User: What surface does this antibody Fv cover on its target, a bacterial AMP-activated protein kinase glycogen-binding domain-containing protein?

Target: MKRLILQLTAVTLCLTGCAATHYHERKSERVTFYLMAPGAEKVEFVSSLDAYNPHRASRLSGSRWAVTVVPNSEFRYFYIVDGAVFLPECELYEKDDFGSRNCVYVPGK

Starting design: VH: QVQLQESGPGLVKPSQTLSLTCSFSGFSLDAEGVGVGWIRQPSGKGLEWLAHIRWDGKKQYNPSLKSRLTISKDTSKNQVSLKITSVTAADTAVYFCARLDTTDRNLDSWGQGTLVTVSS VL: DIQMTQSTSSLSASVGDRVTITCRASQSVSRFLNWYQQKPGKAVKLLIYWASNLQSGVPSRFSGSGSGTDYTLTISSLQQEDFATYFCQQGYTPLLTFGQGTKLEIK

Predicted starting complex, target first:
């Protein structure tokens, strides 16, 4: 079930011109994280930067959400979409103290 | 549909080893993100977490009791066991097992509990 | 380890009342804070996870709030079936700890 769901999501996103479900852009010392979350009412970004305090993402358009952070080091993160933990496809993962995967941001990468 | 049930000896003499078994259904302990934990409650007291074991076999123990605790699993039987050595009257409690959700870091399904009395 | 304190051990209230139960952690638990309900002879029930998320099947009169070290569980209009003991629990570290519980009794 989980494997099939992930494959369908990946294939669907590739068909729409390679727009990722999740990506980020760096401008100077700021990094903006983007998530495509169709139908979501609330998206929060949660990271090790400030001990996993939630940061509400802004809706840019119908299904695109954004949050900007100022990272000074490598950090782990995930999203909360409508109250549920959501782990997008990421280039790098690490396991947390409970064995769950988190996305990893590495500065300059 | 998730169910957990504790079984234990009911009565244990001081200095003996207490052995508990959690039998569960409706989920597999092989599934990523899942664990099973043990919690106890002495009469009229609060809840005390004892230990848990994850799908990948990693174990965690309450530091104040770690030298006396051993948790193990048998995934083919859908069972998790807990042993507590050198019991005293302070170990008299209702013992619960519960499913750990390692993503949300909570105990989302509990058994009904089994009473264990340590008495001569 | 992280100490969880529920300063009120027992609370009396009437059906229809708004009830607030508090929980304080000895250090920030970063909203990894859960609430449970225990009734005599029943399995313990998860109510709220991650400080404010309502577990499936839990009535909407239950809500949670808080951040850092201070958290609350609120029952907006108390029902007969809500008389129980309520526990908070931190999941910030894998070494889980519970508050001592708050017993909610009929006034």
């Amino acid at each position: 079930m989980k494997r099939l769901i992930l494959q369908l999501t990946a294939v669907t996103l590739c068909l729409t011109g390679c727009a990722a479900t999740h990506y980020h852009e760096r401008k100077s010392e700021r990094v903006t994280f983007y998530l495509m979350a169709p139908g979501a009412e609330k998206v929060e970004f949660v990271s090790s930067l400030d001990a996993y305090n939630p940061h509400r993402a802004s809706r840019l358009s119908g299904s695109r959400w954004a949050v900007t952070v100022v990272p000074n080091s490598e950090f782990r993160y995930f999203y909360i979409v409508d109250g549920a933990v959501f782990l997008p496809e990421c280039e790098l993962y690490e396991k947390d103290d409970f064995g769950s995967r988190n996305c990893v941001y590495v500065p300059g990468k | 549909q998730v169910q957990l049930q504790e079984s234990g000896p009911g009565l244990v003499k001081p200095s003996q080893t207490l052995s508990l078994t959690c039998s569960f259904s409706g989920f597999s302990l092989d599934a990523e993100g899942v664990g099973v934990g043990w919690i106890r409650q002495p009469s009229g007291k609060g809840l005390e977490w004892l230990a848990h074991i994850r799908w990948d076999g990693k174990k965690q123990y309450n530091p104040s009791l770690k030298s006396r605790l051993t948790i193990s699993k048998d995934t083919s039987k859908n069972q998790v066991s807990l042993k507590i050595t050198s019991v005293t009257a302070a170990d008299t409690a209702v013992y619960f097992c519960a499913r750990l959700d390692t993503t949300d870091r909570n105990l989302d399904s509990w058994g009904q509990g089994t009473l264990v009395t340590v008495s001569s | 380890d992280i100490q969880m304190t529920q300063s009120t051990s027992s609370l009396s209230a009437s059906v229809g009342d708004r009830v607030t139960i508090t929980c304080r952690a000895s250090q920030s638990v970063s909203r990894f804070l859960n609430w449970y309900q225990q009734k005599p002879g029943k399995a313990v029930k998860l109510l709220i996870y991650w400080a404010s998320n309502l577990q499936s099947g839990v009535p909407s009169r239950f809500s949670g709030s808080g951040s850092g070290t201070d958290y609350t569980l609120t029952i907006s209009s108390l029902q007969q079936e809500d008389f129980a003991t309520y526990f908070c629990q931190q999941g910030y570290t894998p070494l889980l700890t519970f508050g001592q519980g708050t017993k909610l009794e009929i006034k």

Expert: The site spans strands and loops, mixing hydrophobic and polar side chains. The structures are modelled, so every effect on binding is a prediction too. Numbering runs sequentially along each chain, without an antibody scheme.

User: The start has no reliable pose, so heavy-chain Thr102 in CDR-H3 has no known partners. Could T102I tighten the hold?

Expert: No, a looser hold is predicted. The pose stays uncertain, so contacts cannot say why.

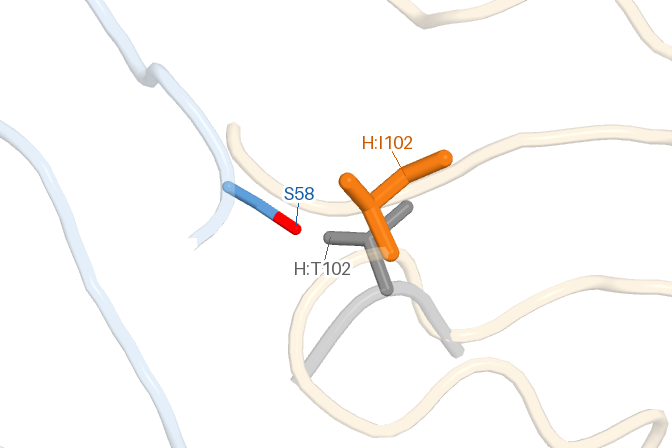
Heavy-chain T102I near target Ser58, old binder overlaid on the new pose, with the old side chain gray, the new orange and the target blue. Dashes in these pictures mark polar contacts in a single prediction; the text counts only contacts that most of the models share.

User: Heavy-chain Gln60 in CDR-H2 and light-chain Asn53 in CDR-L2 are likewise unplaced. Verdict on Q60R+N53T?

Expert: Beneficial, as modelled, and both carry forward. A pose emerges, with heavy-chain Arg60 hydrogen-bonding to the target's Asp97 backbone and light-chain Thr53 against target Gly83. Either swap or both could be responsible.

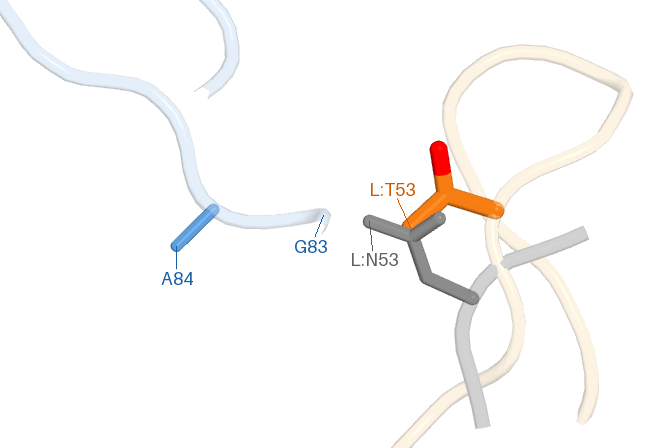
Light-chain N53T beside target Gly83 and Ala84.

User: Heavy-chain Arg54 in CDR-H2 rests on target Phe98 and hydrogen-bonds to its backbone. Label R54S as gain, loss or neutral.

Expert: A predicted loss. The pose becomes uncertain again, probably because serine is too short to supply either contact.

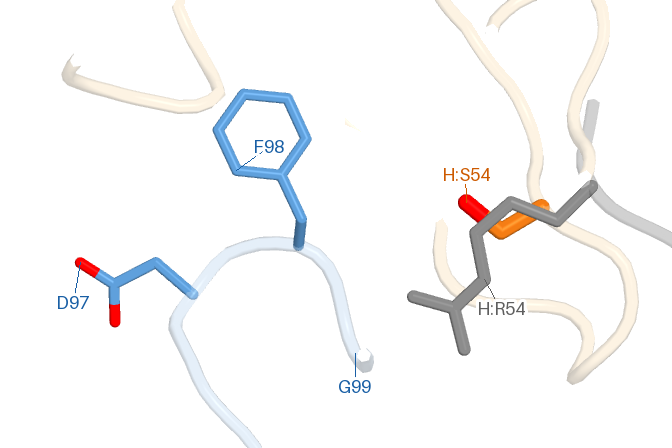
Heavy-chain R54S with target Asp97, Phe98 and Gly99.

User: Light-chain Ser30 in CDR-L1 lies against target Ala51 and Tyr52. Does S30G improve binding, or is it a liability?

Expert: It improves predicted binding and is kept. Glycine only grazes that loop, perhaps letting its neighbours settle. Light-chain Trp50 reaches target Gly83, and light-chain Arg31 forms a salt bridge with target Glu44, though near Lys42. Heavy-chain Thr102 loses a hydrogen bond to target Ser100.

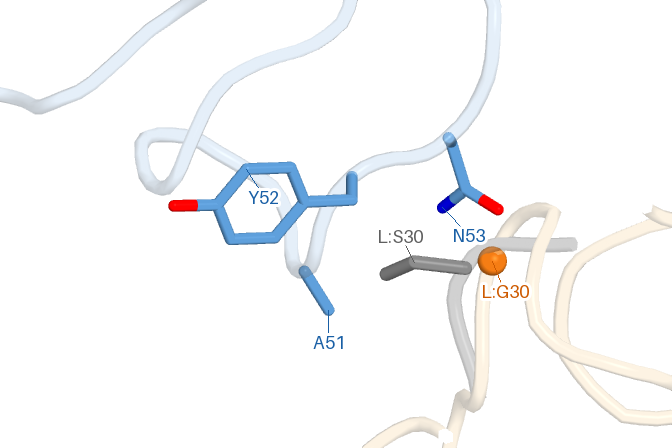
Light-chain S30G, overlaid, with target Ala51, Tyr52 and Asn53.

User: Heavy-chain Thr103 in CDR-H3 touches target Val85. Could T103I give a tighter hold?

Expert: No, the computed hold stays similar, so threonine remains. Isoleucine keeps that contact and adds target Arg3, but hydrogen bonds to target Ser100 and Asn53 disappear elsewhere, possibly cancelling the benefit.

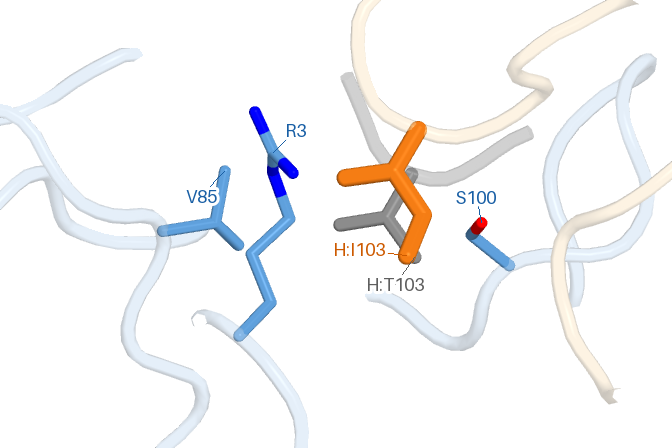
Heavy-chain T103I with target Arg3, Val85 and Ser100.

User: Light-chain Thr93 in CDR-L3 just brushes target Phe98. Verdict on T93F?

Expert: Detrimental, by prediction. The ring makes no more contact than threonine does, and the contacts leave the decline unexplained.

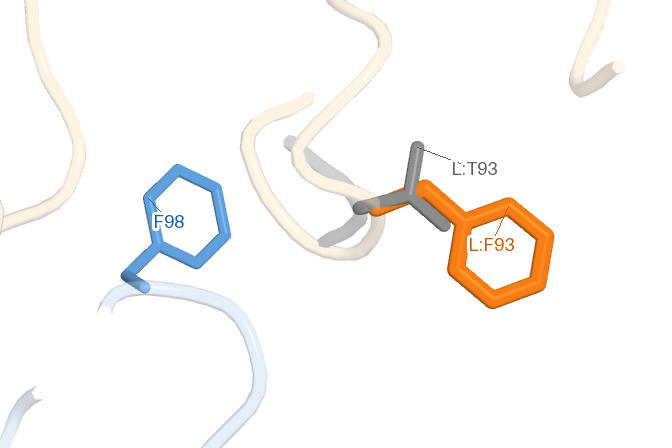
Light-chain T93F near target Phe98.

User: Besides sitting by target Glu44 and Lys42, light-chain Arg31 in CDR-L1 meets target Pro54 and pairs backbones with Tyr52. Is R31I a gain, a loss or neutral?

Expert: A predicted gain, and it joins the best design so far. Isoleucine keeps the backbone hydrogen bond and the proline contact. The salt bridge goes, but so does the repulsion from lysine, and a hydrophobic side chain probably suits this spot better.

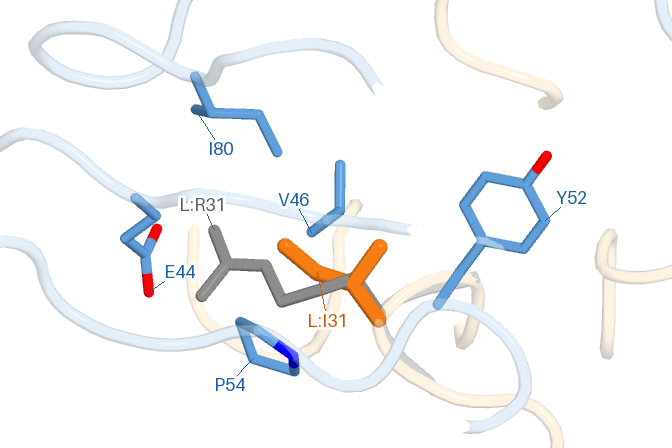
Light-chain R31I among target Glu44, Val46, Tyr52, Pro54 and Ile80.

User: Heavy-chain Thr102 leans on target Phe98, its backbone bonding to target Ser100, while light-chain Gly91 in CDR-L3 skims that same ring. Does T102G+G91A help or hurt?

Expert: Neither; the pair is modelled as neutral and is left out. Light-chain Ala91 still skims the ring, while heavy-chain Gly102 has no lasting contact. CDR-H2 contacts fall away, perhaps offset by heavy-chain Asp104 meeting target Phe98 and light-chain Trp50 bonding to target Gly83.

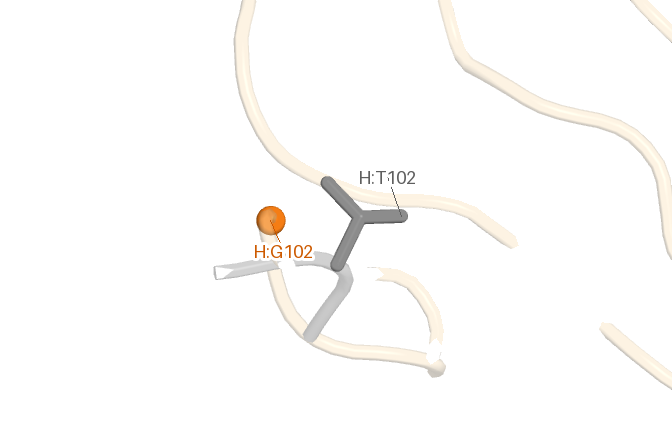
Heavy-chain T102G, overlaid, with no target residue near enough to draw.

User: Light-chain Tyr49, in the framework, hardly reaches target Gly83. Could Y49V strengthen the hold?

Expert: Yes, a tighter hold is expected, and the swap stays. Valine makes no stable contact itself, but light-chain Thr53 now settles against target Gly83. Removing the ring may give CDR-L2 room to approach.

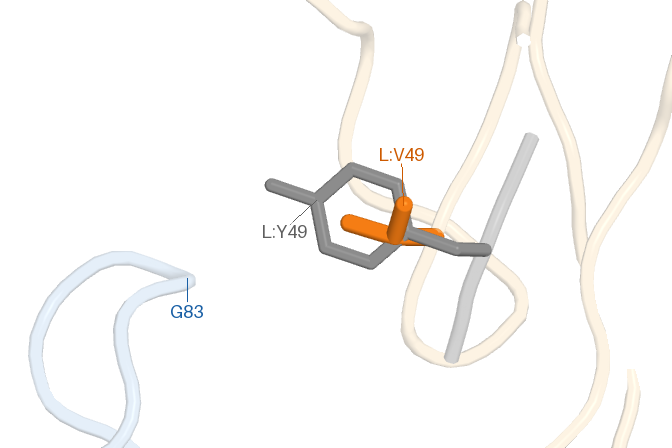
Light-chain Y49V near target Gly83.

User: Light-chain Ile31 now nestles among target Val46, Pro54 and Ile80, still pairing backbones with Tyr52. Verdict on I31H?

Expert: Strongly detrimental in the prediction. Of those contacts, only the proline remains. A flat, polar ring probably fits this hydrophobic patch poorly.

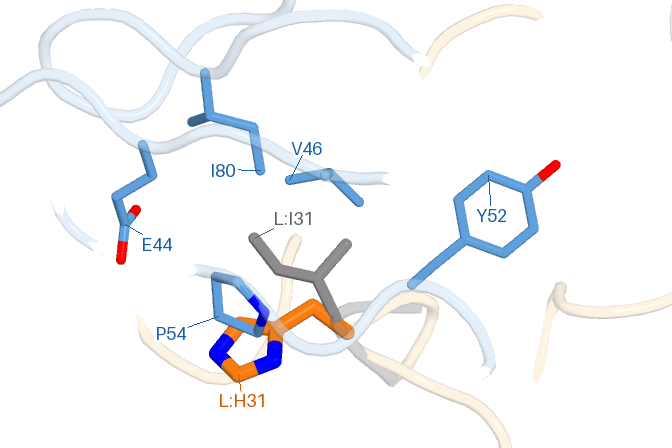
Light-chain I31H among target Val46, Tyr52, Pro54 and Ile80.

User: With light-chain Ile31 in that patch and heavy-chain Arg60 bonded to the target's Asp97 backbone, label heavy-chain R60Y + light-chain I31V as gain, loss or neutral.

Expert: Neutral, as computed, so neither is adopted. Tyrosine makes the same hydrogen bond and valine keeps isoleucine's contacts. Each seems an adequate substitute, though neither is tried alone.

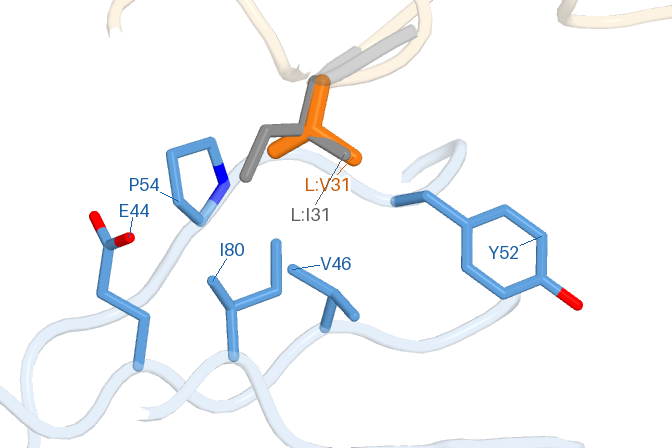
Light-chain I31V among target Val46, Tyr52, Pro54 and Ile80.

User: Light-chain Tyr92 in CDR-L3 covers target Ala51. Is Y92F an improvement or a liability?

Expert: Neither; predicted binding is about the same, and tyrosine stays. Phenylalanine covers the same residue, suggesting that the hydroxyl adds little.

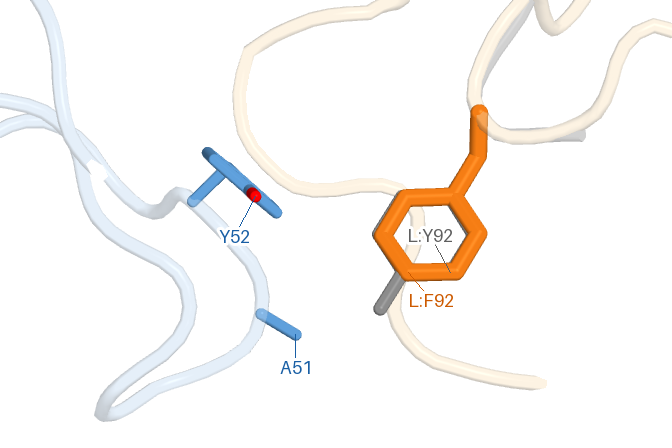
Light-chain Y92F beside target Ala51 and Tyr52.

User: Heavy-chain Thr102 still contacts target Phe98 and Ser100. Could T102N give a firmer hold?

Expert: No, the modelled hold is looser. Asparagine finds no steady partner, and heavy-chain Arg54 and Trp55 lose contacts along target Asp97 to Gly99, although others form elsewhere. The neutral step containing glycine here shows much the same shift, so these losses alone don't explain the result.

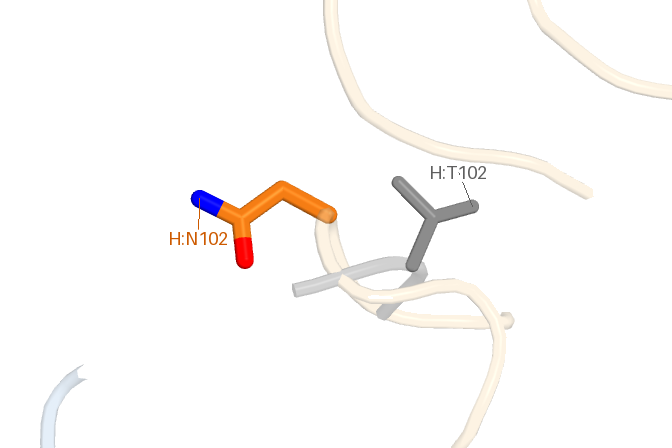
Heavy-chain T102N, overlaid, with no target residue near enough to draw.

User: Light-chain Pro94 in CDR-L3 presses against target Asp97 and Phe98. Verdict on P94M?

Expert: Predicted to be very detrimental. Methionine touches both residues, but heavy-chain Arg60 loses its bond to target Asp97. Proline's rigidity may maintain a loop shape that supports both chains' contacts.

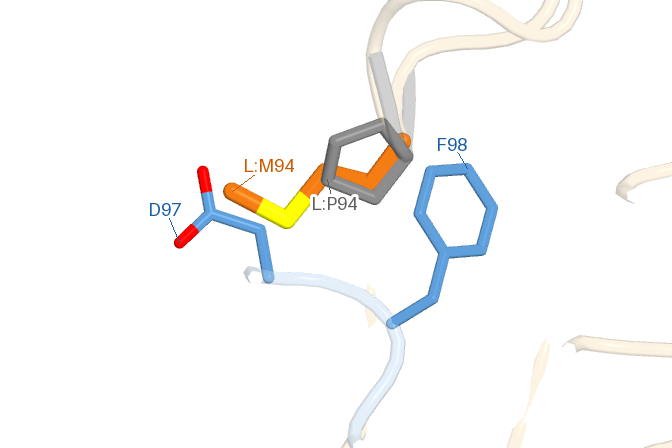
Light-chain P94M with target Asp97 and Phe98.

User: Light-chain Gly30 lightly touches target Ala51, Tyr52 and Asn53. Gain, loss or neutral for G30R?

Expert: A large predicted loss, leaving no dependable pose. Since glycine also outranks serine, this position probably has little room for a side chain or needs glycine's backbone freedom.

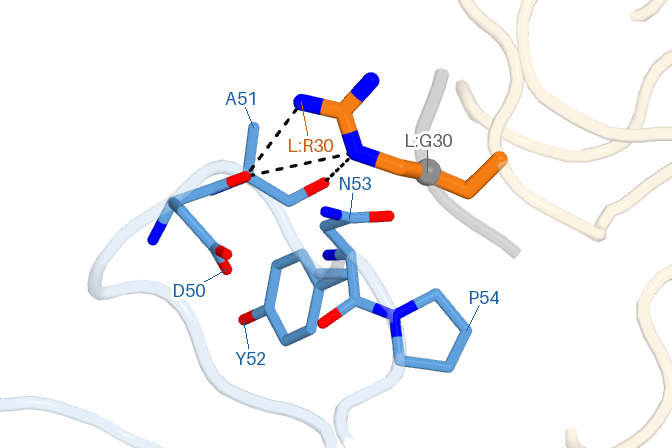
Light-chain G30R beside target Asp50 through Pro54.

User: Light-chain Trp50 in CDR-L2 lies on target Ile80 and Val85. Does W50I improve binding, or is it a liability?

Expert: It improves computed binding and is kept. Isoleucine retains only the Ile80 contact, but light-chain Ile31 now reaches target Phe78, and light-chain Thr53 hydrogen-bonds to the target's Gly83 backbone. A smaller hydrophobic side chain likely lets both loops sit closer.

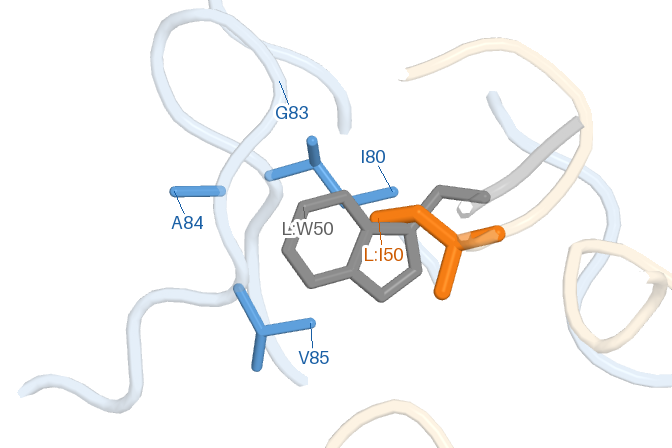
Light-chain W50I with target Ile80, Gly83, Ala84 and Val85.

User: Which design is best overall?

Expert: The one with heavy-chain Q60R and light-chain S30G+R31I+Y49V+W50I+N53T. It is predicted to be far better than the start, with a confidently modelled interface.

Its sequence: VH: QVQLQESGPGLVKPSQTLSLTCSFSGFSLDAEGVGVGWIRQPSGKGLEWLAHIRWDGKKRYNPSLKSRLTISKDTSKNQVSLKITSVTAADTAVYFCARLDTTDRNLDSWGQGTLVTVSS VL: DIQMTQSTSSLSASVGDRVTITCRASQSVGIFLNWYQQKPGKAVKLLIVIASTLQSGVPSRFSGSGSGTDYTLTISSLQQEDFATYFCQQGYTPLLTFGQGTKLEIK

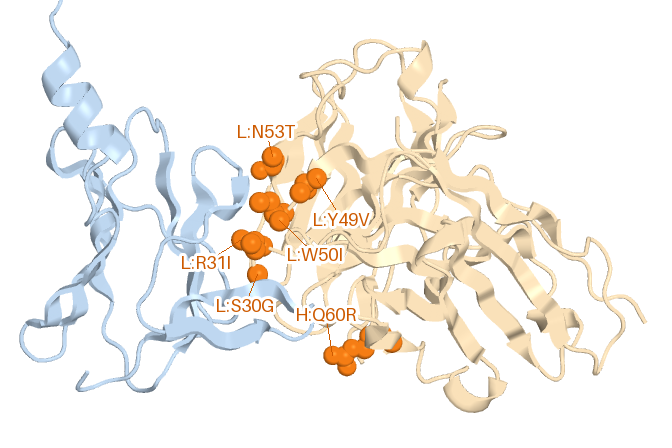
The final complex, target pale blue and binder pale orange, with side chains that differ from the start as orange spheres.

User: What does this target want from a binder?

Expert: The predictions favor surrounding target Phe98 with heavy-chain Arg54, Thr102 and Arg105 and light-chain Pro94 and Leu96. Long hydrogen-bond donors at heavy-chain positions 54 and 60 reach that loop's backbone, while heavy-chain Arg105 forms a salt bridge with target Asp96.

On the light chain, they favor branched hydrophobic side chains at 31 and 50 against the patch around target Ile80, and an aromatic ring at 92 over target Ala51. Light-chain Phe32 and Thr53 add contacts on either side, while glycine at 30 and valine at 49 seem to leave room for a close fit.

They disfavor bulk at light-chain 30, histidine or arginine at 31, phenylalanine at 93 and methionine at 94, along with serine at heavy-chain 54 and isoleucine or asparagine at heavy-chain 102.